# Nanobody mutations against a Parabacteroides nucleotidyltransferase family protein

The target is a nucleotidyltransferase family protein from Parabacteroides, possibly a single domain of it.

Target sequence: MKSLQEIIEILRIYKQETSTKYGIRKLGIFGSVARGEQTPNSDLDIFVDIQVPNPYILGDIHDDLEERTGYKIDLLRLRDNLNSLLYKNIQKDGILV

Starting nanobody, numbered sequentially along the chain: QVQLVESGGGLVQPGGSLRLSCAASGSTSSIFTMGWYRQAPGEQRESVASMNRIGYAIYADSVKGRFTISRDNAKNTVALQMNSLKPEDTAVYYCHAFRLSPDSHPDYWGQGTQVTVSS

Modelled complex:
């Protein structure tokens, strides 16, 4: 099981390498891993803001991050009109890389 | 609207210290991340340090162990204590805030404050 610090470093490097290619403006984590409460079966909750919404780009980001982190990824695109509970969860403990 | 005002830049000798401060005003309740970026002439703006609402800090590798970010949520301020300064730290330092709400997720930037480290 990777530490929070290890996961953050993977995401920092990933963002640096791919932000121009995929138009990534923001990348971060939230949920149990961001709180240090993960179990071996926990998903890694990731939020992303991309310049142009594209499901193929989101799929590539999802697959890339699964490969690099070794976690099952739950990927959320930041957009207008998100569920208010989701926003509160990100805002409370989210970590922007 | 959020306004960010930086202070604390200046000229210092190598090995010296500076403390940058930034105060946020306006619609501050939804500020998610506060932090510092820097930009040297001819370079891209780079993240230096950031902190989320509960105090988790991220530092650039080049400043780890020398810089310390701190945040006061009650005063909506963020500070950067810069120790053991090197000529390579010379740059304009920008305060950054990322606001996250159901309707929008804008970035806010300060005007920048010059830090110059010269022998």
């Amino acid at each position: 099981m990777k530490s929070l610090q290890e996961i953050i470093e993977i995401l920092r490097i990933y963002k640096q390498e791919t932000s121009t290619k995929y138009g990534i403006r923001k990348l971060g984590i939230f949920g149990s891993v961001a709180r240090g409460e993960q179990t071996p079966n926990s998903d890694l909750d990731i939020f992303v803001d991309i310049q142009v919404p594209n499901p193929y780009i989101l799929g590539d980001i999802h697959d890339d991050l699964e490969e690099r982190t070794g976690y099952k990824i739950d990927l959320l695109r930041l957009r207008d009109n998100l569920n208010s509970l989701l926003y509160k969860n990100i805002q409370k403990d989210g970590i922007l890389v | 609207q959020v306004q960010l005002v930086e202070s604390g830049g200046g000229l210092v000798q190598p090995g010296g210290s500076l403390r940058l401060s930034c105060a946020a005003s306006g619609s501050t309740s939804s500020i998610f991340t506060m932090g510092w970026y820097r930009q040297a002439p001819g370079e891209q703006r780079e993240s230096v340090a950031s902190m989320n609402r509960i105090g988790y800090a991220i530092y650039a590798d080049s400043v780890k162990g020398r810089f310390t970010i701190s945040r006061d949520n009650a005063k909506n301020t963020v500070a950067l204590q810069m120790n053991s300064l090197k000529p390579e730290d010379t740059a304009v330092y920008y305060c950054h805030a990322f606001r996250l709400s159901p309707d929008s997720h804008p970035d806010y930037w300060g005007q920048g404050t010059q830090v110059t480290v010269s022998s």

All structures and binding effects here are model predictions, not experimental findings.

## D107K

The D107K candidate was predicted to bind more weakly than the reference, the best design so far and initially the starting nanobody. In CDR3, D107 had formed a salt bridge with target K26, whereas lysine brought a like charge and made no steady contact. Backbone hydrogen bonds from binder L100 and P102 also disappeared, suggesting that the bridge helped position the loop.

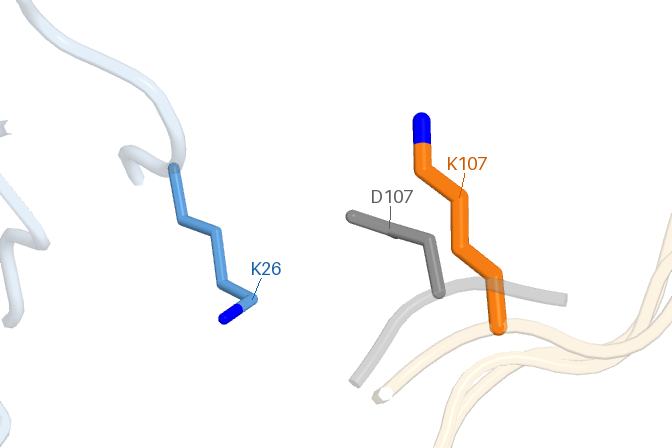
D107K beside target K26, with the old side chain gray, the new one orange and target residues blue. The close-ups each come from a single predicted structure, whose polar contacts are dashed; the text follows the consensus of the predictions, so the two can differ.

## S101F

S101F left predicted binding about as it was. This CDR3 serine had only grazed target Y87, and phenylalanine packed against it. Losses elsewhere, including binder L100's backbone hydrogen bond to target Q91, may have offset the added packing.

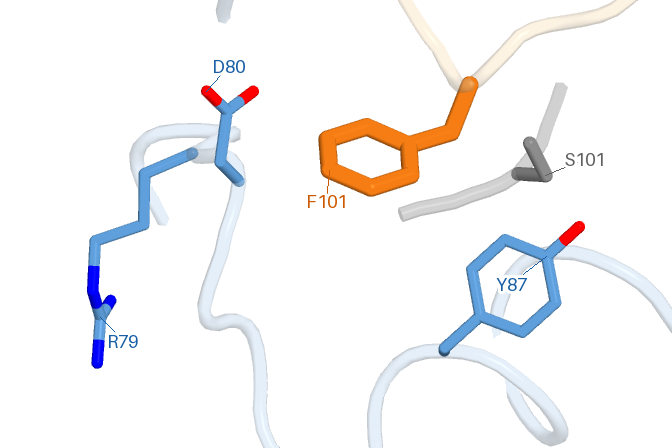
S101F near target R79, D80 and Y87, with the old binder overlaid on the new pose.

## P102S and D103Q

After P102S and D103Q in CDR3, predicted affinity was essentially the same. Like proline, serine packed against target Y87 and bonded backbone to backbone with target N81, and it added a similar bond to L82. Binder position 103 stayed at the fringe of the interface.

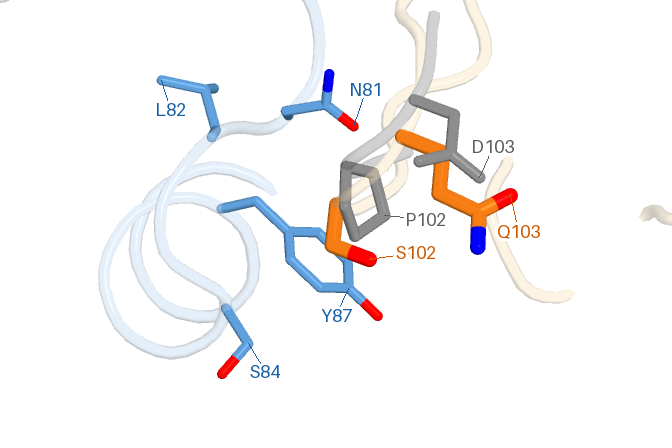
P102S and D103Q with target N81, L82, S84 and Y87.

## N52Y

N52Y greatly weakened predicted binding. In CDR2, N52 had hydrogen-bonded to the backbone of target G94. The tyrosine candidate could not be placed reliably, so its contacts were unknown, but a large ring may not fit so close to the target's main chain.

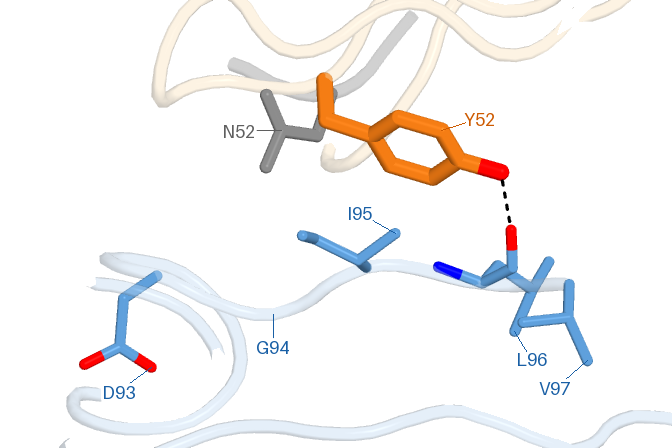
N52Y with target D93, G94, I95, L96 and V97.

## D103N

With D103N, the binder was expected to bind about as well as before. Both side chains only brushed the target loop around D80, so removing the negative charge apparently mattered little.

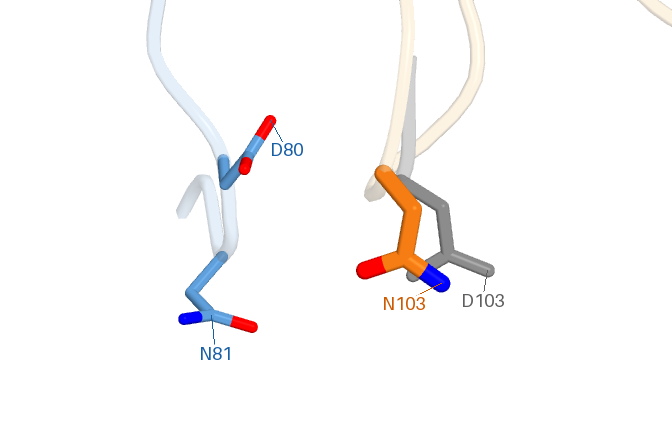
D103N near target D80 and N81.

## S101N

Judged against the reference, the S101N candidate's modelled hold was neither firmer nor looser. Asparagine, like serine, scarcely reached target Y87. Together with S101F, this suggested a tolerant position.

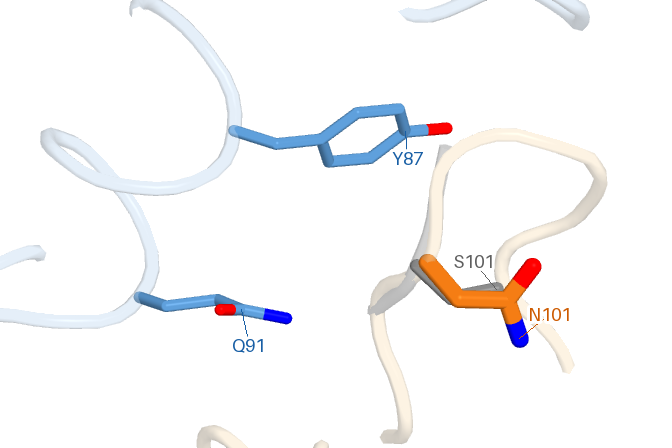
S101N near target Y87 and Q91.

## N52H and P102A

The candidate combining N52H and P102A was predicted to bind more weakly than the reference. Histidine kept the hydrogen bond to target G94 and packed against G94 and I95, while alanine made the same contacts as serine had at 102. However, binder T33 lost target L96, binder I58 lost target I95, and binder L100 lost its bond to target Q91. A ring at 52 may have shifted the binder, though neither mutation was tested alone.

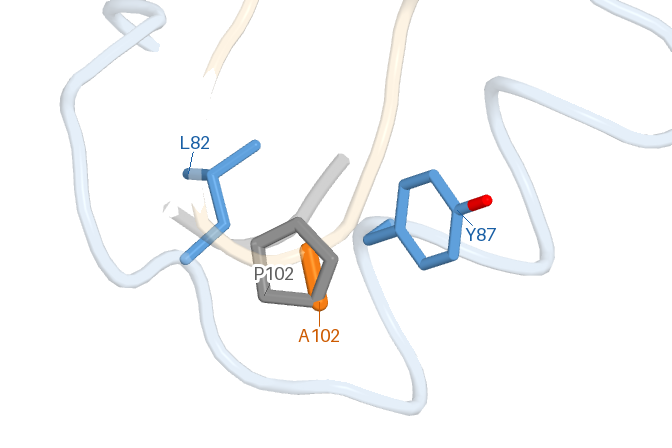
P102A with target L82 and Y87.

## S30N and I54R

Together, S30N and I54R strengthened predicted binding, and this candidate became the reference. In CDR1, N30 kept the backbone hydrogen bond to target Q91 and added a hydrogen bond to target Y87. In CDR2, isoleucine had merely rested against the acidic target D93. Arginine preserved that packing, formed a salt bridge with D93 and hydrogen-bonded to the backbone of target A34. Both mutations supplied plausible polar partners, and this comparison could not divide the credit.

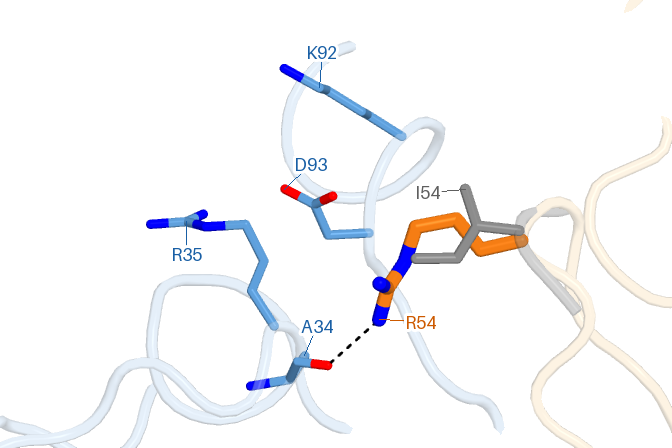
I54R with target A34, R35, K92 and D93.

## N30S and Y56F

After N30S and Y56F, computed affinity was about level with the new reference. Restoring serine removed the hydrogen bond to target Y87, and binder R54 lost its bond to target A34. In CDR2, F56 kept tyrosine's packing against target L4, I8 and I95 and also reached Q5, suggesting that the ring mattered more than the hydroxyl. The result hinted that R54 drove the earlier gain, although Y56F could have masked a loss.

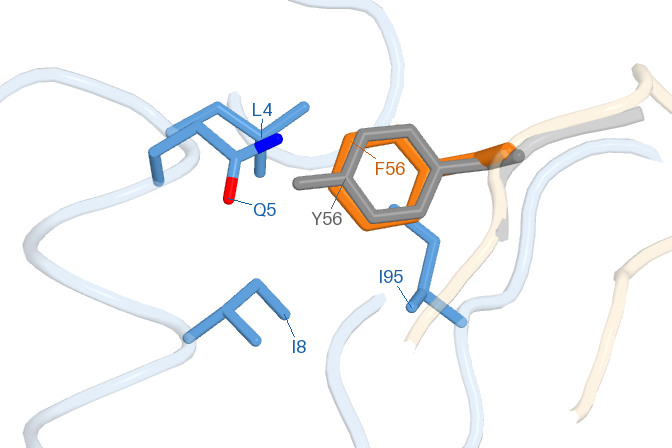
Y56F with target L4, Q5, I8 and I95.

## I58V

I58V roughly preserved predicted binding. This CDR2 isoleucine had packed against target I8, I95 and V97, which the shorter valine touched only lightly. The contacts did not explain why that cost so little.

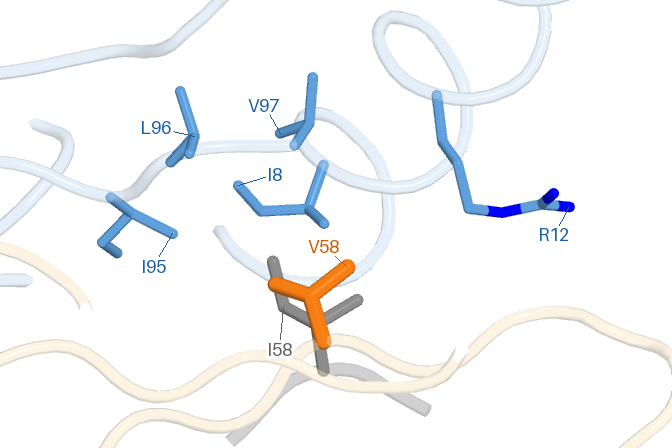
I58V with target I8, R12, I95, L96 and V97.

## I31V

The I31V candidate was expected to bind about as well as the reference. Either residue at this CDR1 position only skimmed target Q91. Neighbouring binder N30 gained a hydrogen bond to Q91 without evident benefit.

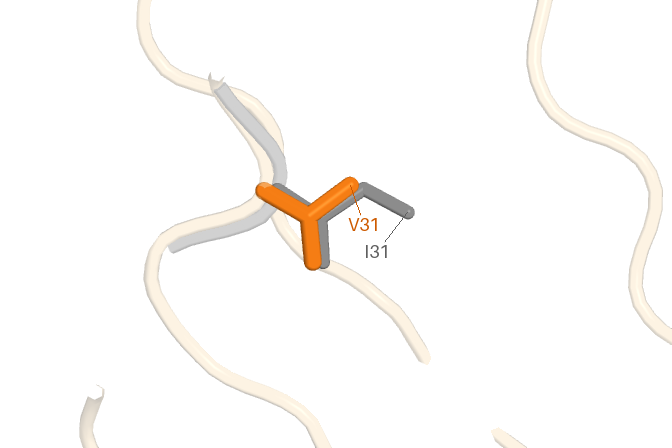
I31V, with no target residue close enough to be drawn.

## N30Y

With N30Y, the modelled hold on the target was no firmer or looser. Tyrosine traded the hydrogen bond to target Y87 for packing against it. The backbone bond to target Q91 persisted, as it had with serine, so the side chain seemed to matter little.

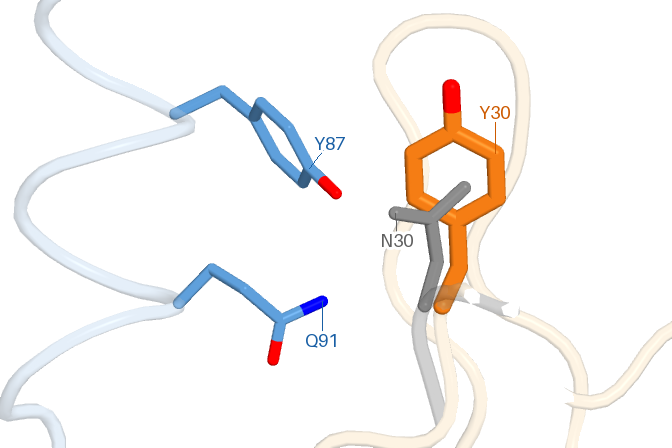
N30Y with target Y87 and Q91.

## H105F

The H105F candidate was predicted to bind more strongly and became the reference. In CDR3, histidine had packed against target L78, while phenylalanine also lay against target D49 and R79. The more hydrophobic ring probably covered the leucine and the arginine's aliphatic stem better. Binder R54 lost its bond to target A34, which therefore appeared dispensable.

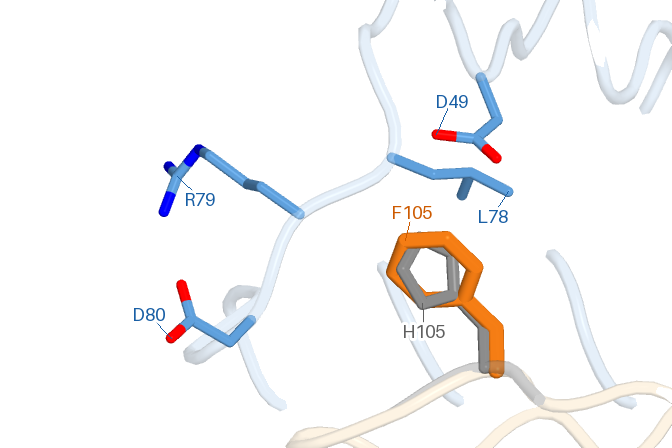
H105F with target D49, L78, R79 and D80.

## Y56L and I58Y

Y56L and I58Y together weakened predicted binding sharply. The original CDR2 pair had covered target L4, I8, I95 and V97. Leucine made only glancing contact with L4 and I95, and tyrosine with target I8 and R12, while binder R53 stopped packing against target Q91. Loss of cover over this hydrophobic patch was the likely cause, but neither mutation could be singled out.

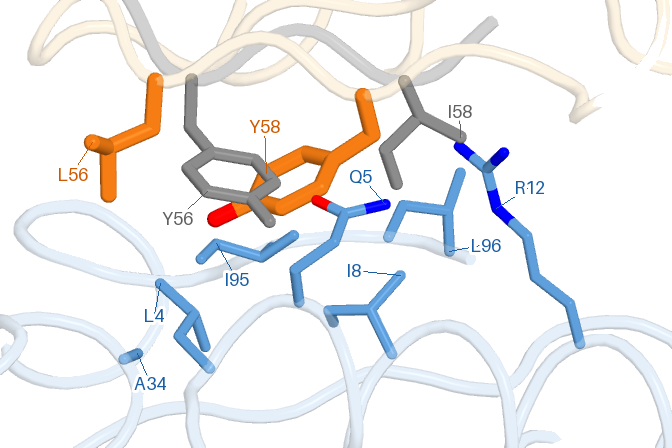
Y56L and I58Y with target L4, Q5, I8, R12, A34, I95 and L96.

## Y59W and P102G

After Y59W and P102G, predicted affinity was lower. In CDR2, tryptophan remained as peripheral to target R12 as tyrosine had been. Glycine kept the backbone bonds to target N81 and L82 but lost the packing against Y87, and binder N30 also lost its bond to Y87. A more flexible CDR3 with less Y87 contact could explain the drop, though Y59W may have contributed.

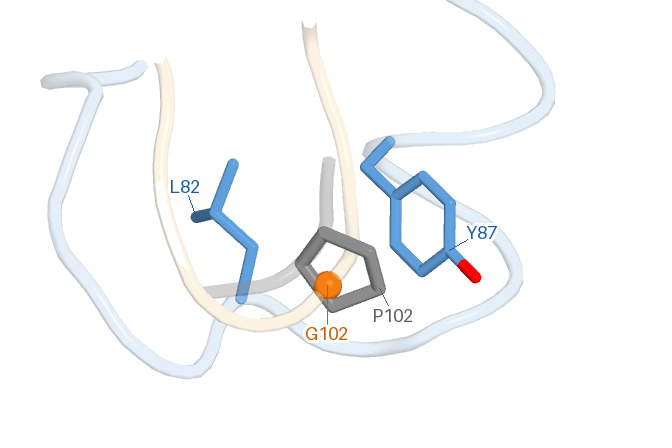
P102G with target L82 and Y87.

## F32L

F32L strengthened predicted binding and was carried forward. This CDR1 phenylalanine had packed against target F47, I90, Q91, G94 and I95. Leucine retained I90, Q91 and G94, while binder N52 picked up I95. The contacts alone did not explain the gain, but the smaller side chain may have sat more comfortably.

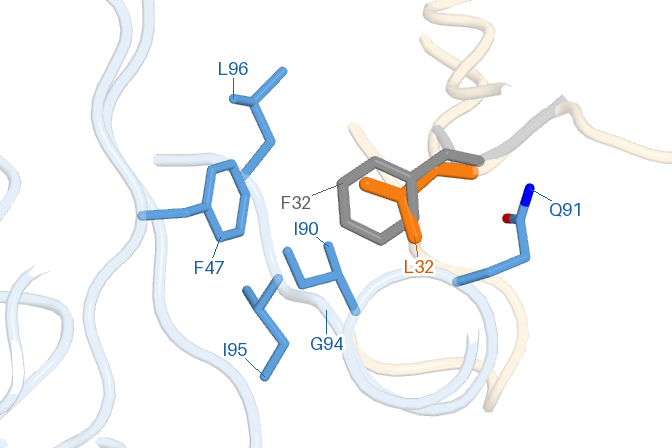
F32L with target F47, I90, Q91, G94, I95 and L96.

## Final design

The best design overall carried S30N, F32L, I54R and H105F. It had a confidently modelled interface and was predicted to bind far better than the starting nanobody.

Final sequence: QVQLVESGGGLVQPGGSLRLSCAASGSTSNILTMGWYRQAPGEQRESVASMNRRGYAIYADSVKGRFTISRDNAKNTVALQMNSLKPEDTAVYYCHAFRLSPDSFPDYWGQGTQVTVSS

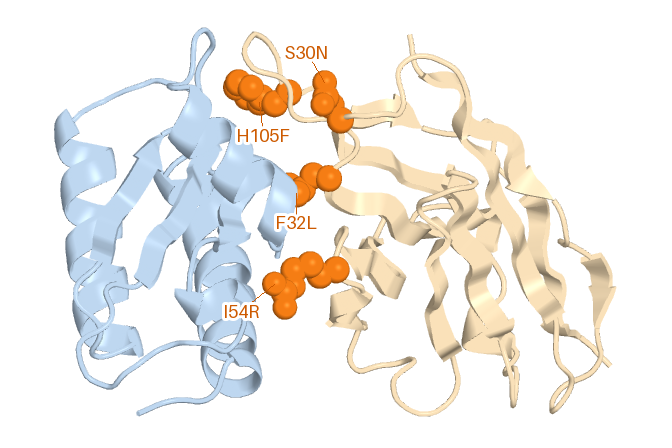
The final complex, with the target pale blue, the binder pale orange and side chains changed from the start as orange spheres.

## What the target wants from a binder

The predictions favored hydrophobic side chains of suitable size: leucine at binder position 32 against target I90, phenylalanine at 105 over target L78 and R79, and an aromatic at 56 with isoleucine or valine at 58 beside target L4, I8 and I95. Binder T33, F98 and L100 also packed against the target but were never varied.

The favored polar contacts were binder D107 with target K26, binder N52 with the backbone of target G94, and probably binder R54 with target D93. Backbone bonds from binder positions 30, 100 and 102 completed the interface, while positions 30, 31, 101 and 103 tolerated the side chains tried.

The predictions argued against lysine at binder position 107, tyrosine at 52 and the Y56L and I58Y pair. Histidine at 52 and glycine at 102 also appeared unfavorable, though each was seen only alongside another mutation.